# Designing a minibinder against a Clostridium DUF4318 protein

The target is a DUF4318 domain-containing protein from Clostridium, possibly a single domain of it: MKLFRKTFVVELKDSLQYPSANTICDTILKQESNVEFISKEKPVIFKLDNVIYEVKITMARGGYELACKEIK

The starting binder is a 91-residue, three-helix design: SEEELLEINFEPMDIMMDALEKSGLNEGEIREVNEAFFKALDVVLDEYERLIEELGGLSAEEEAEYYRPYMRRLLRIFLRLIEEAKRRKNQ

Predicted starting complex, target first:
Amino acid sequence: MKLFRKTFVVELKDSLQYPSANTICDTILKQESNVEFISKEKPVIFKLDNVIYEVKITMARGGYELACKEIK
Amino acid sequence: SEEELLEINFEPMDIMMDALEKSGLNEGEIREVNEAFFKALDVVLDEYERLIEELGGLSAEEEAEYYRPYMRRLLRIFLRLIEEAKRRKNQ
């Protein structure tokens, strides 16, 4: 059985700029202070509240967004 | 729902992001591609949303199925914009 998986979006300050790995990490840290990075290079992977997320860069109205998808 | 649309978009967006990262374009060139693309994105999403509103009563899976050709159009537009920018860079 597939577990229920969480996905949430993090907004970028400059959504027209294609984000670097450093920009992704800085953005996530500004929103969530209790984050442990597993990978600071693309794909950026972090742990939050014992859930592991992979960051995907997605496009929405107005620009890029960070889709943080639970992987474990 | 928004979460389901994100799931459906991952493969085409992976292709787009990979193409952009491998393009050899600098940040300014990428920003120009993005400005043109996001204008096209607004137009395409407006068409999709009008269709969904007109049909009404669709499940999330049905909305995703109707979205698929719009996402493919967006993919083609994005890749074309990258290729055009690469041609200008090589002149």

The site spans the target strand from K56 to A60, the turn at R61 and G62, the returning strand through Y64 and K69, and nearby loops bearing D14, L16, Y18 and K42. Binder helices 1 and 2 lie across it.

All structures here are predictions, and every change in binding is a computer model's assessment of them, not a measurement. Each mutant is built on and compared with the current lead, the best design up to that point. Substitutions always refer to the binder.

## Along target M59

Problem: What happens with L41Y, in helix 2 of the starting design?

Solution: It is predicted to be advantageous and becomes the current lead. The leucine packs against target A60. Tyrosine also reaches target M59 and R61, and hydrogen-bonds to the M59 backbone. A broad ring with a polar tip appears to suit this turn, outweighing the loss of binder E7's salt bridge to target K69 and binder F10's contacts with target K56 and T58.

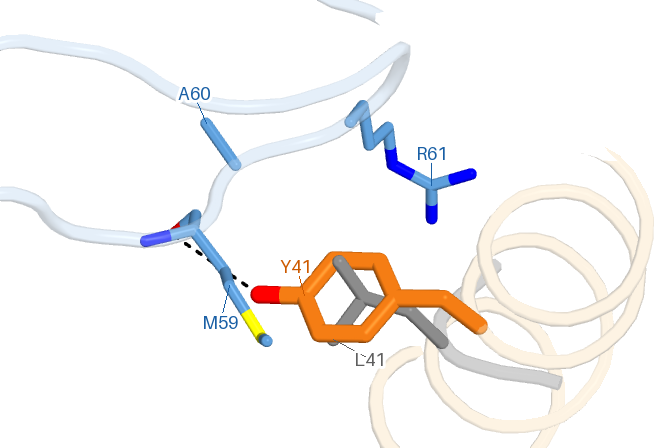
L41Y beside target M59, A60 and R61, with the old side chain gray, the new one orange and target residues blue. The close-ups each come from a single predicted structure, whose polar contacts are dashed; the description keeps to bonds found in a majority of the models.

Problem: How do D14F and M17R in helix 1 fare alongside Y41W?

Solution: The mutant is far inferior by the score, and the model cannot place it reliably. In the current lead, binder D14 pairs with target K56, binder M17 lies against target Y18, I57, M59 and Y64, and binder Y41 bonds to the target backbone. Removing an acid, putting a charge in a hydrophobic patch and enlarging the ring could each contribute.

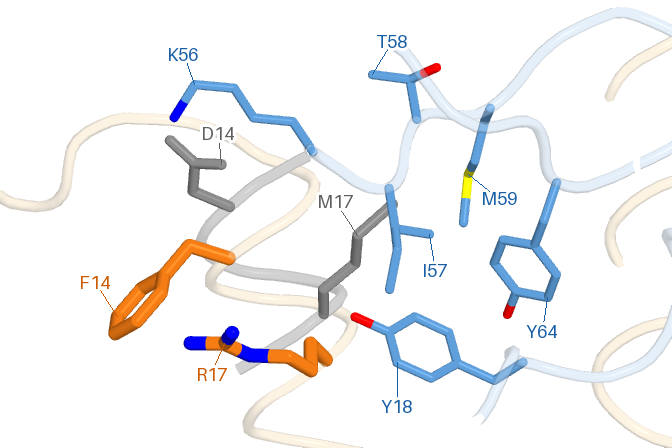
M17R and D14F with target Y18, K56, I57, T58, M59 and Y64.

Problem: What comes of combining N9E and M13A in helix 1?

Solution: The pair is predicted to bind better, and both are carried forward. Position 9 has no lasting target contact either way. Binder M13 packs against target M59, which alanine only grazes. A smaller side chain may ease crowding, and both new residues suit helices, but neither can be credited alone.

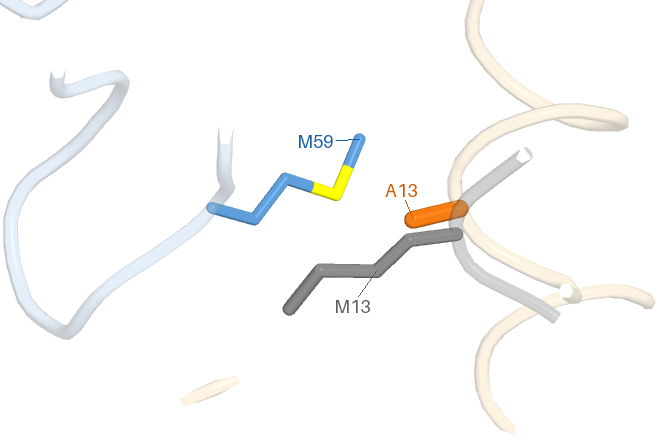
M13A next to target M59.

Problem: What does adding a hydroxyl through F38Y do in helix 2?

Solution: It is predicted to be severely damaging. Binder F38 nestles among target L16, M59, G63 and Y64, whereas the tyrosine mutant has no dependable docked structure. The pocket probably lacks room or a bonding partner for the hydroxyl.

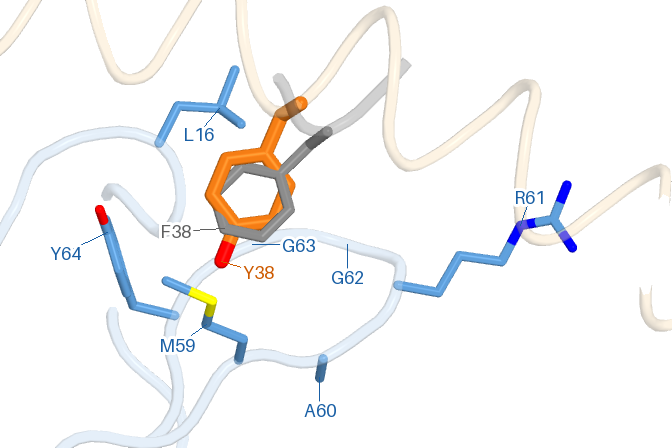
F38Y amid target L16 and M59 through Y64.

## The Y18 flank and the outskirts

Problem: What about A19N in helix 1, G56E in a loop and A60E in helix 3?

Solution: Together they are predicted to bind much worse. None of these binder positions steadily touches the target before or after, although binder F78 loses contact with target M59. The contacts explain little. Replacing a loop glycine and helix-friendly alanines may disturb the binder's own fold.

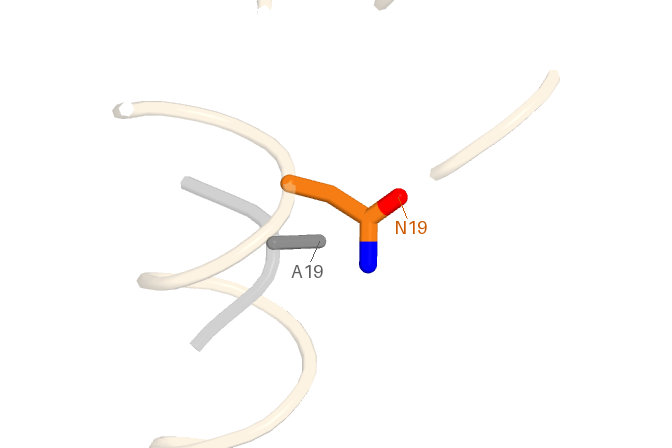
A19N, with no target residue near enough to draw.

Problem: How does E21W in helix 1 combine with L45Y and E49Q in helix 2?

Solution: By the score, the result is markedly inferior. Binder E21 packs and hydrogen-bonds with target Y18 and forms a salt bridge with target K42, while tryptophan keeps none of this. At target R61, binder Y45 still packs, but Q49 offers a hydrogen bond in place of a salt bridge. Binder D14 also releases target K56, and binder M17 leaves target I57 and T58. Lost charge pairing is a plausible cause.

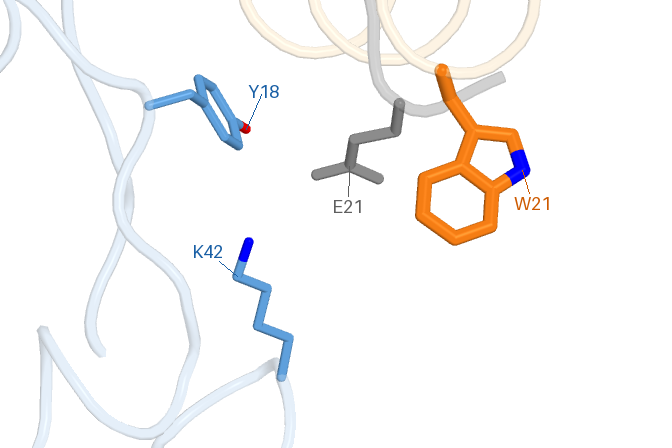
E21W beside target Y18 and K42.

Problem: What follows from L20V in helix 1 plus I30V in helix 2?

Solution: Predicted binding is far worse. Binder L20 rests on target Y18 and binder I30 brushes it, but neither valine keeps a steady contact. Helix 1 gains some packing elsewhere while losing its hold on target K56, I57 and T58. The shorter side chains may leave a gap beside Y18 and let the binder shift.

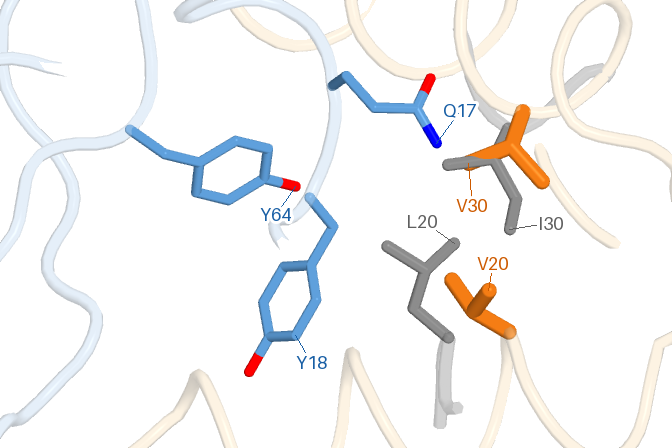
L20V and I30V near target Q17, Y18 and Y64.

Problem: What is the effect of Y67F, in helix 3?

Solution: The model rates it as strongly damaging. Neither ring makes a steady target contact, yet binder Y41 loses its hydrogen bond to the target M59 backbone. The missing hydroxyl might help position the binder's helices, though the contacts do not establish how.

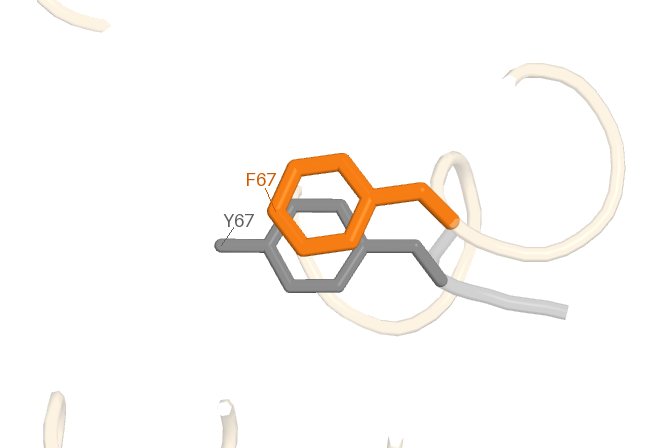
Y67F, with no target residue within drawing range.

## Helix 2 from target D14 to R61

Problem: Where do R31K and D46S, both in helix 2, leave the design?

Solution: It is far inferior by the score, with no trustworthy binding arrangement. In the current lead, binder R31 forms a salt bridge with target D14, and binder D46 with target R61. Lysine keeps the charge but has less reach, while serine is neutral. Either or both could be responsible.

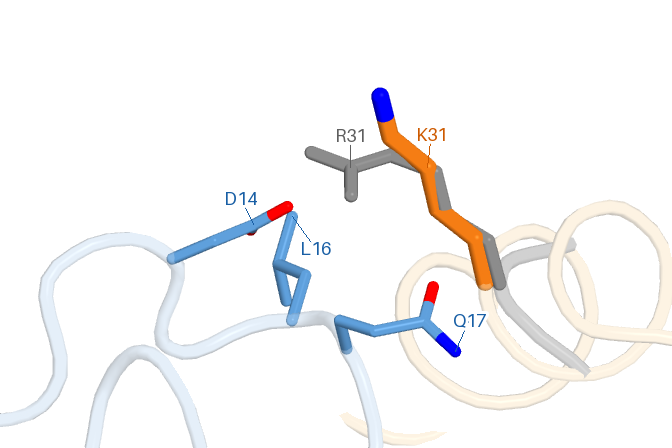
R31K, laid onto the earlier design's pose, near target D14, L16 and Q17.

Problem: How does F38Y behave with E11S in helix 1 and F78N in helix 3?

Solution: This mutant is predicted to bind much worse, and its placement is uncertain. It alters binder F38 in its pocket, E11 at the fringe of target K56, and F78 against target M59. F38Y alone already has this effect, so little can be learned about the other two.

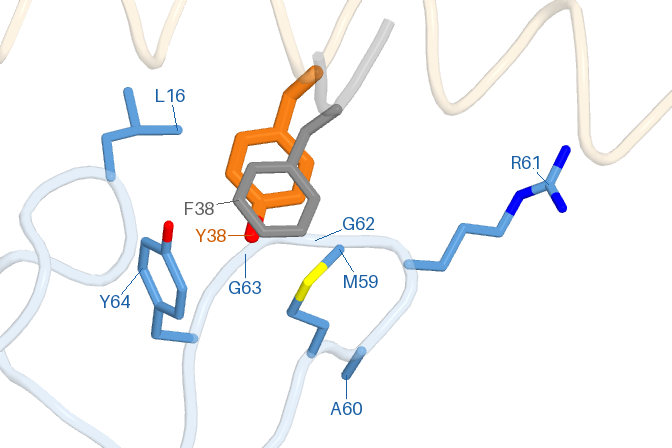
F38Y surrounded by target L16 and M59 through Y64.

Problem: What happens when D42S replaces an acid in helix 2?

Solution: The substitution is predicted to be highly damaging. Binder D42 forms a salt bridge with target R61. Serine still hydrogen-bonds to that arginine, but a neutral partner appears to be a poor replacement for a negative charge.

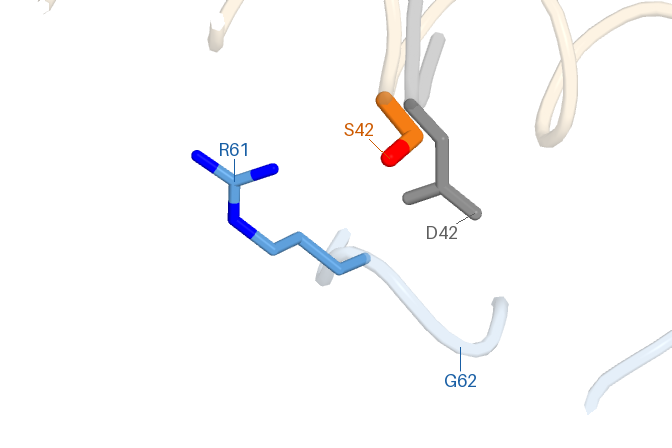
D42S beside target R61 and G62.

Problem: And what about D42A at the same position?

Solution: Alanine is also far inferior by the score, and no convincing complex emerges. Its side chain can offer target R61 neither charge nor a hydrogen bond. With the serine result, this suggests that the carboxylate is what matters.

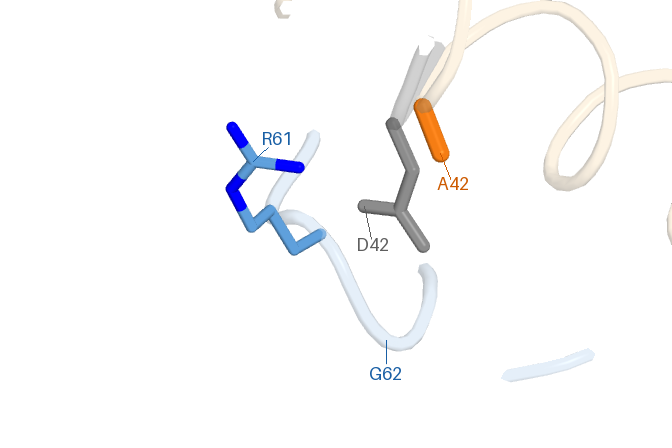
D42A next to target R61 and G62.

Problem: How does I30V fare when paired with E49R, further along helix 2?

Solution: Predicted binding is much worse, and the docking is unresolved. Binder I30 only skims target Y18, while binder E49 forms a salt bridge with target R61. Arginine facing arginine would be expected to repel, but I30V also appears in an earlier poor mutant and cannot be cleared.

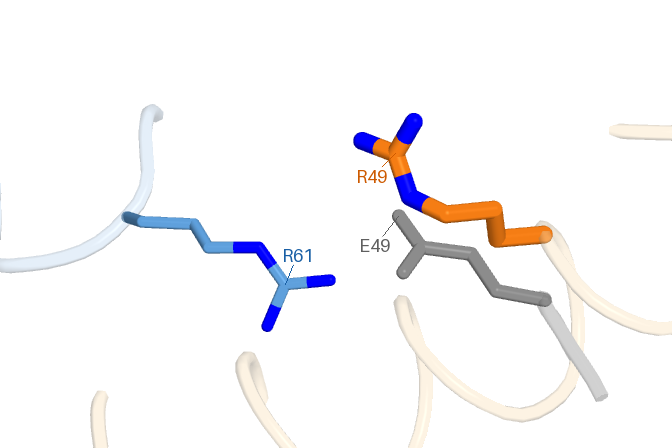
E49R facing target R61.

## In and around the M59–Y64 turn

Problem: What results from P12Y, V44L and R88K, one in each helix?

Solution: The mutant is superior by the score and becomes the current lead, keeping all three. None of these positions holds a steady target contact, before or after. However, binder F10 now packs against target K56, T58 and A67, while binder M17 leaves target T58 and M59, and binder F78 leaves M59. Removing a proline may let helix 1 settle more favorably, though no mutant tests that alone.

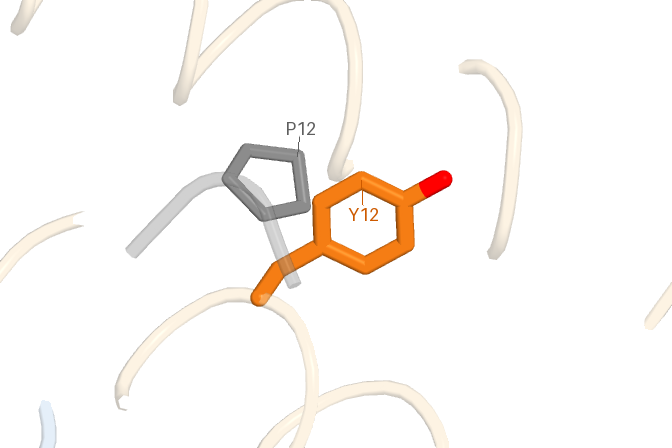
P12Y, with no target residue close enough to show.

Problem: What do L6F in helix 1 and Y41R in helix 2 do together?

Solution: They are predicted to be very damaging. Position 6 stays off the target. Binder R41 hydrogen-bonds to the backbone of target M59 and A60, but lacks the tyrosine's packing on target R61. Despite some gains elsewhere, binder M17 loses target I57 and binder F38 loses target L16. A positive charge near R61 may be unfavorable, although L6F could contribute.

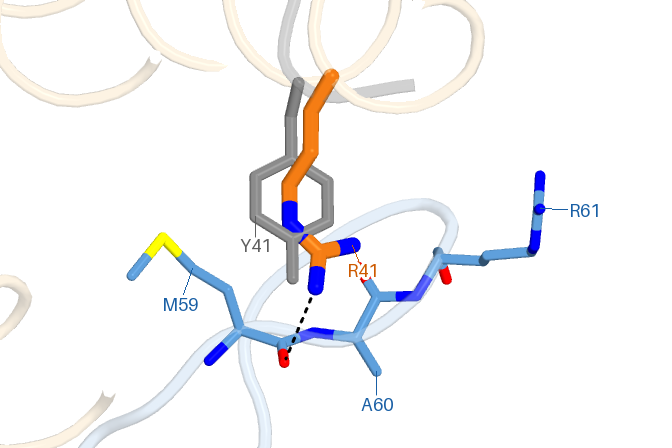
Y41R beside target M59, A60 and R61.

Problem: How does L45E, in helix 2, affect the design?

Solution: It is predicted to be tolerated, with essentially no change, so the current lead stays. Glutamate packs against target R61 as leucine does, and binder A13 gains contact with target T58. No new salt bridge forms, which may be why the extra acid brings no benefit.

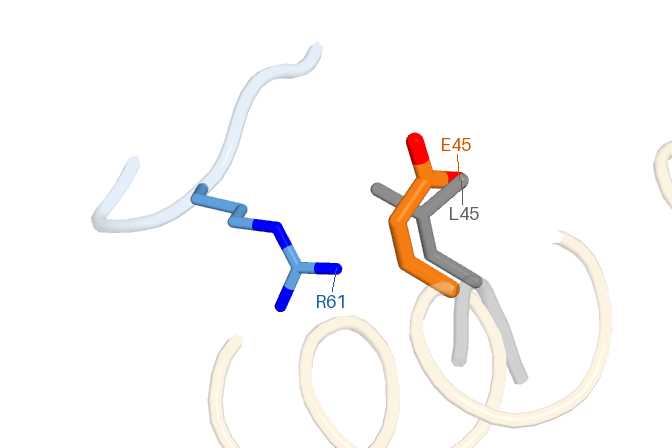
L45E alongside target R61.

Problem: What does the polar substitution F38Q do in helix 2?

Solution: The mutant is predicted to bind worse. Glutamine hydrogen-bonds to the backbone of target A60 and G62 and packs on G62, but gives up the ring's contacts with target L16, M59, G63 and Y64. Binder M16 and Y41 also lose target M59. The new polar bonds apparently cannot make up for the lost hydrophobic packing.

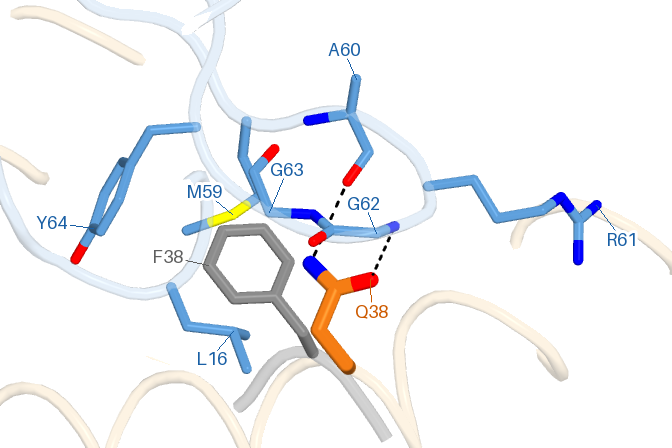
F38Q among target L16 and M59 through Y64.

## The resulting interface

The best design carries N9E, P12Y, M13A, L41Y, V44L and R88K. It is predicted to bind far better than the start, with a confidently modelled interface.

Its sequence is: SEEELLEIEFEYADIMMDALEKSGLNEGEIREVNEAFFKAYDVLLDEYERLIEELGGLSAEEEAEYYRPYMRRLLRIFLRLIEEAKRKKNQ

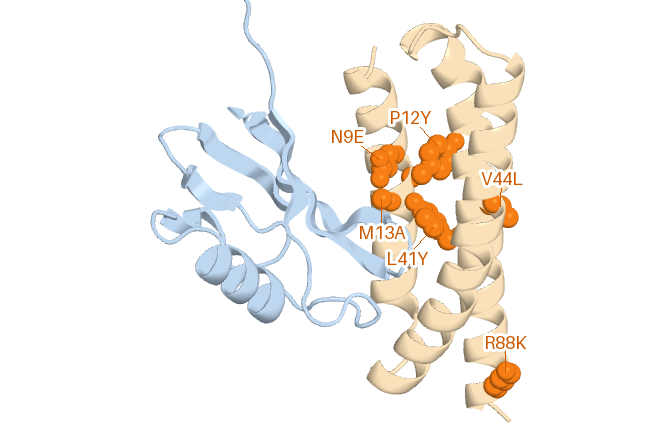
The whole final complex, with the target pale blue, the binder pale orange and side chains that differ from the start as orange spheres.

The predictions favor a hydrophobic center. Binder F38 fills the pocket formed by target L16, M59, G63 and Y64, and both tyrosine and glutamine are inferior there. Binder Y41 adds ring packing and a hydrogen bond to the target M59 backbone. Binder M16 and F37 also cover target M59, binder M17 and L20 meet target Y18, and binder F10 lies over target K56, T58, A67 and K69.

Around this center, they favor complementary charges. Target R61 pairs with binder D42, D46 and E49, with the clearest evidence for D42, while position 45 accepts leucine or glutamate. Binder D14 pairs with target K56, binder E21 with target K42, and binder R31 with target D14, though these are only tested in combinations. Binder E27 and N34 add hydrogen bonds to target Q17 and Y64, respectively.

The predictions argue against polar groups at position 38 and neutral residues at 42, and more tentatively against positive charges near target R61 or shorter side chains beside target Y18. They also favor keeping binder Y67, a reminder that residues away from the target can still shape the modelled interface.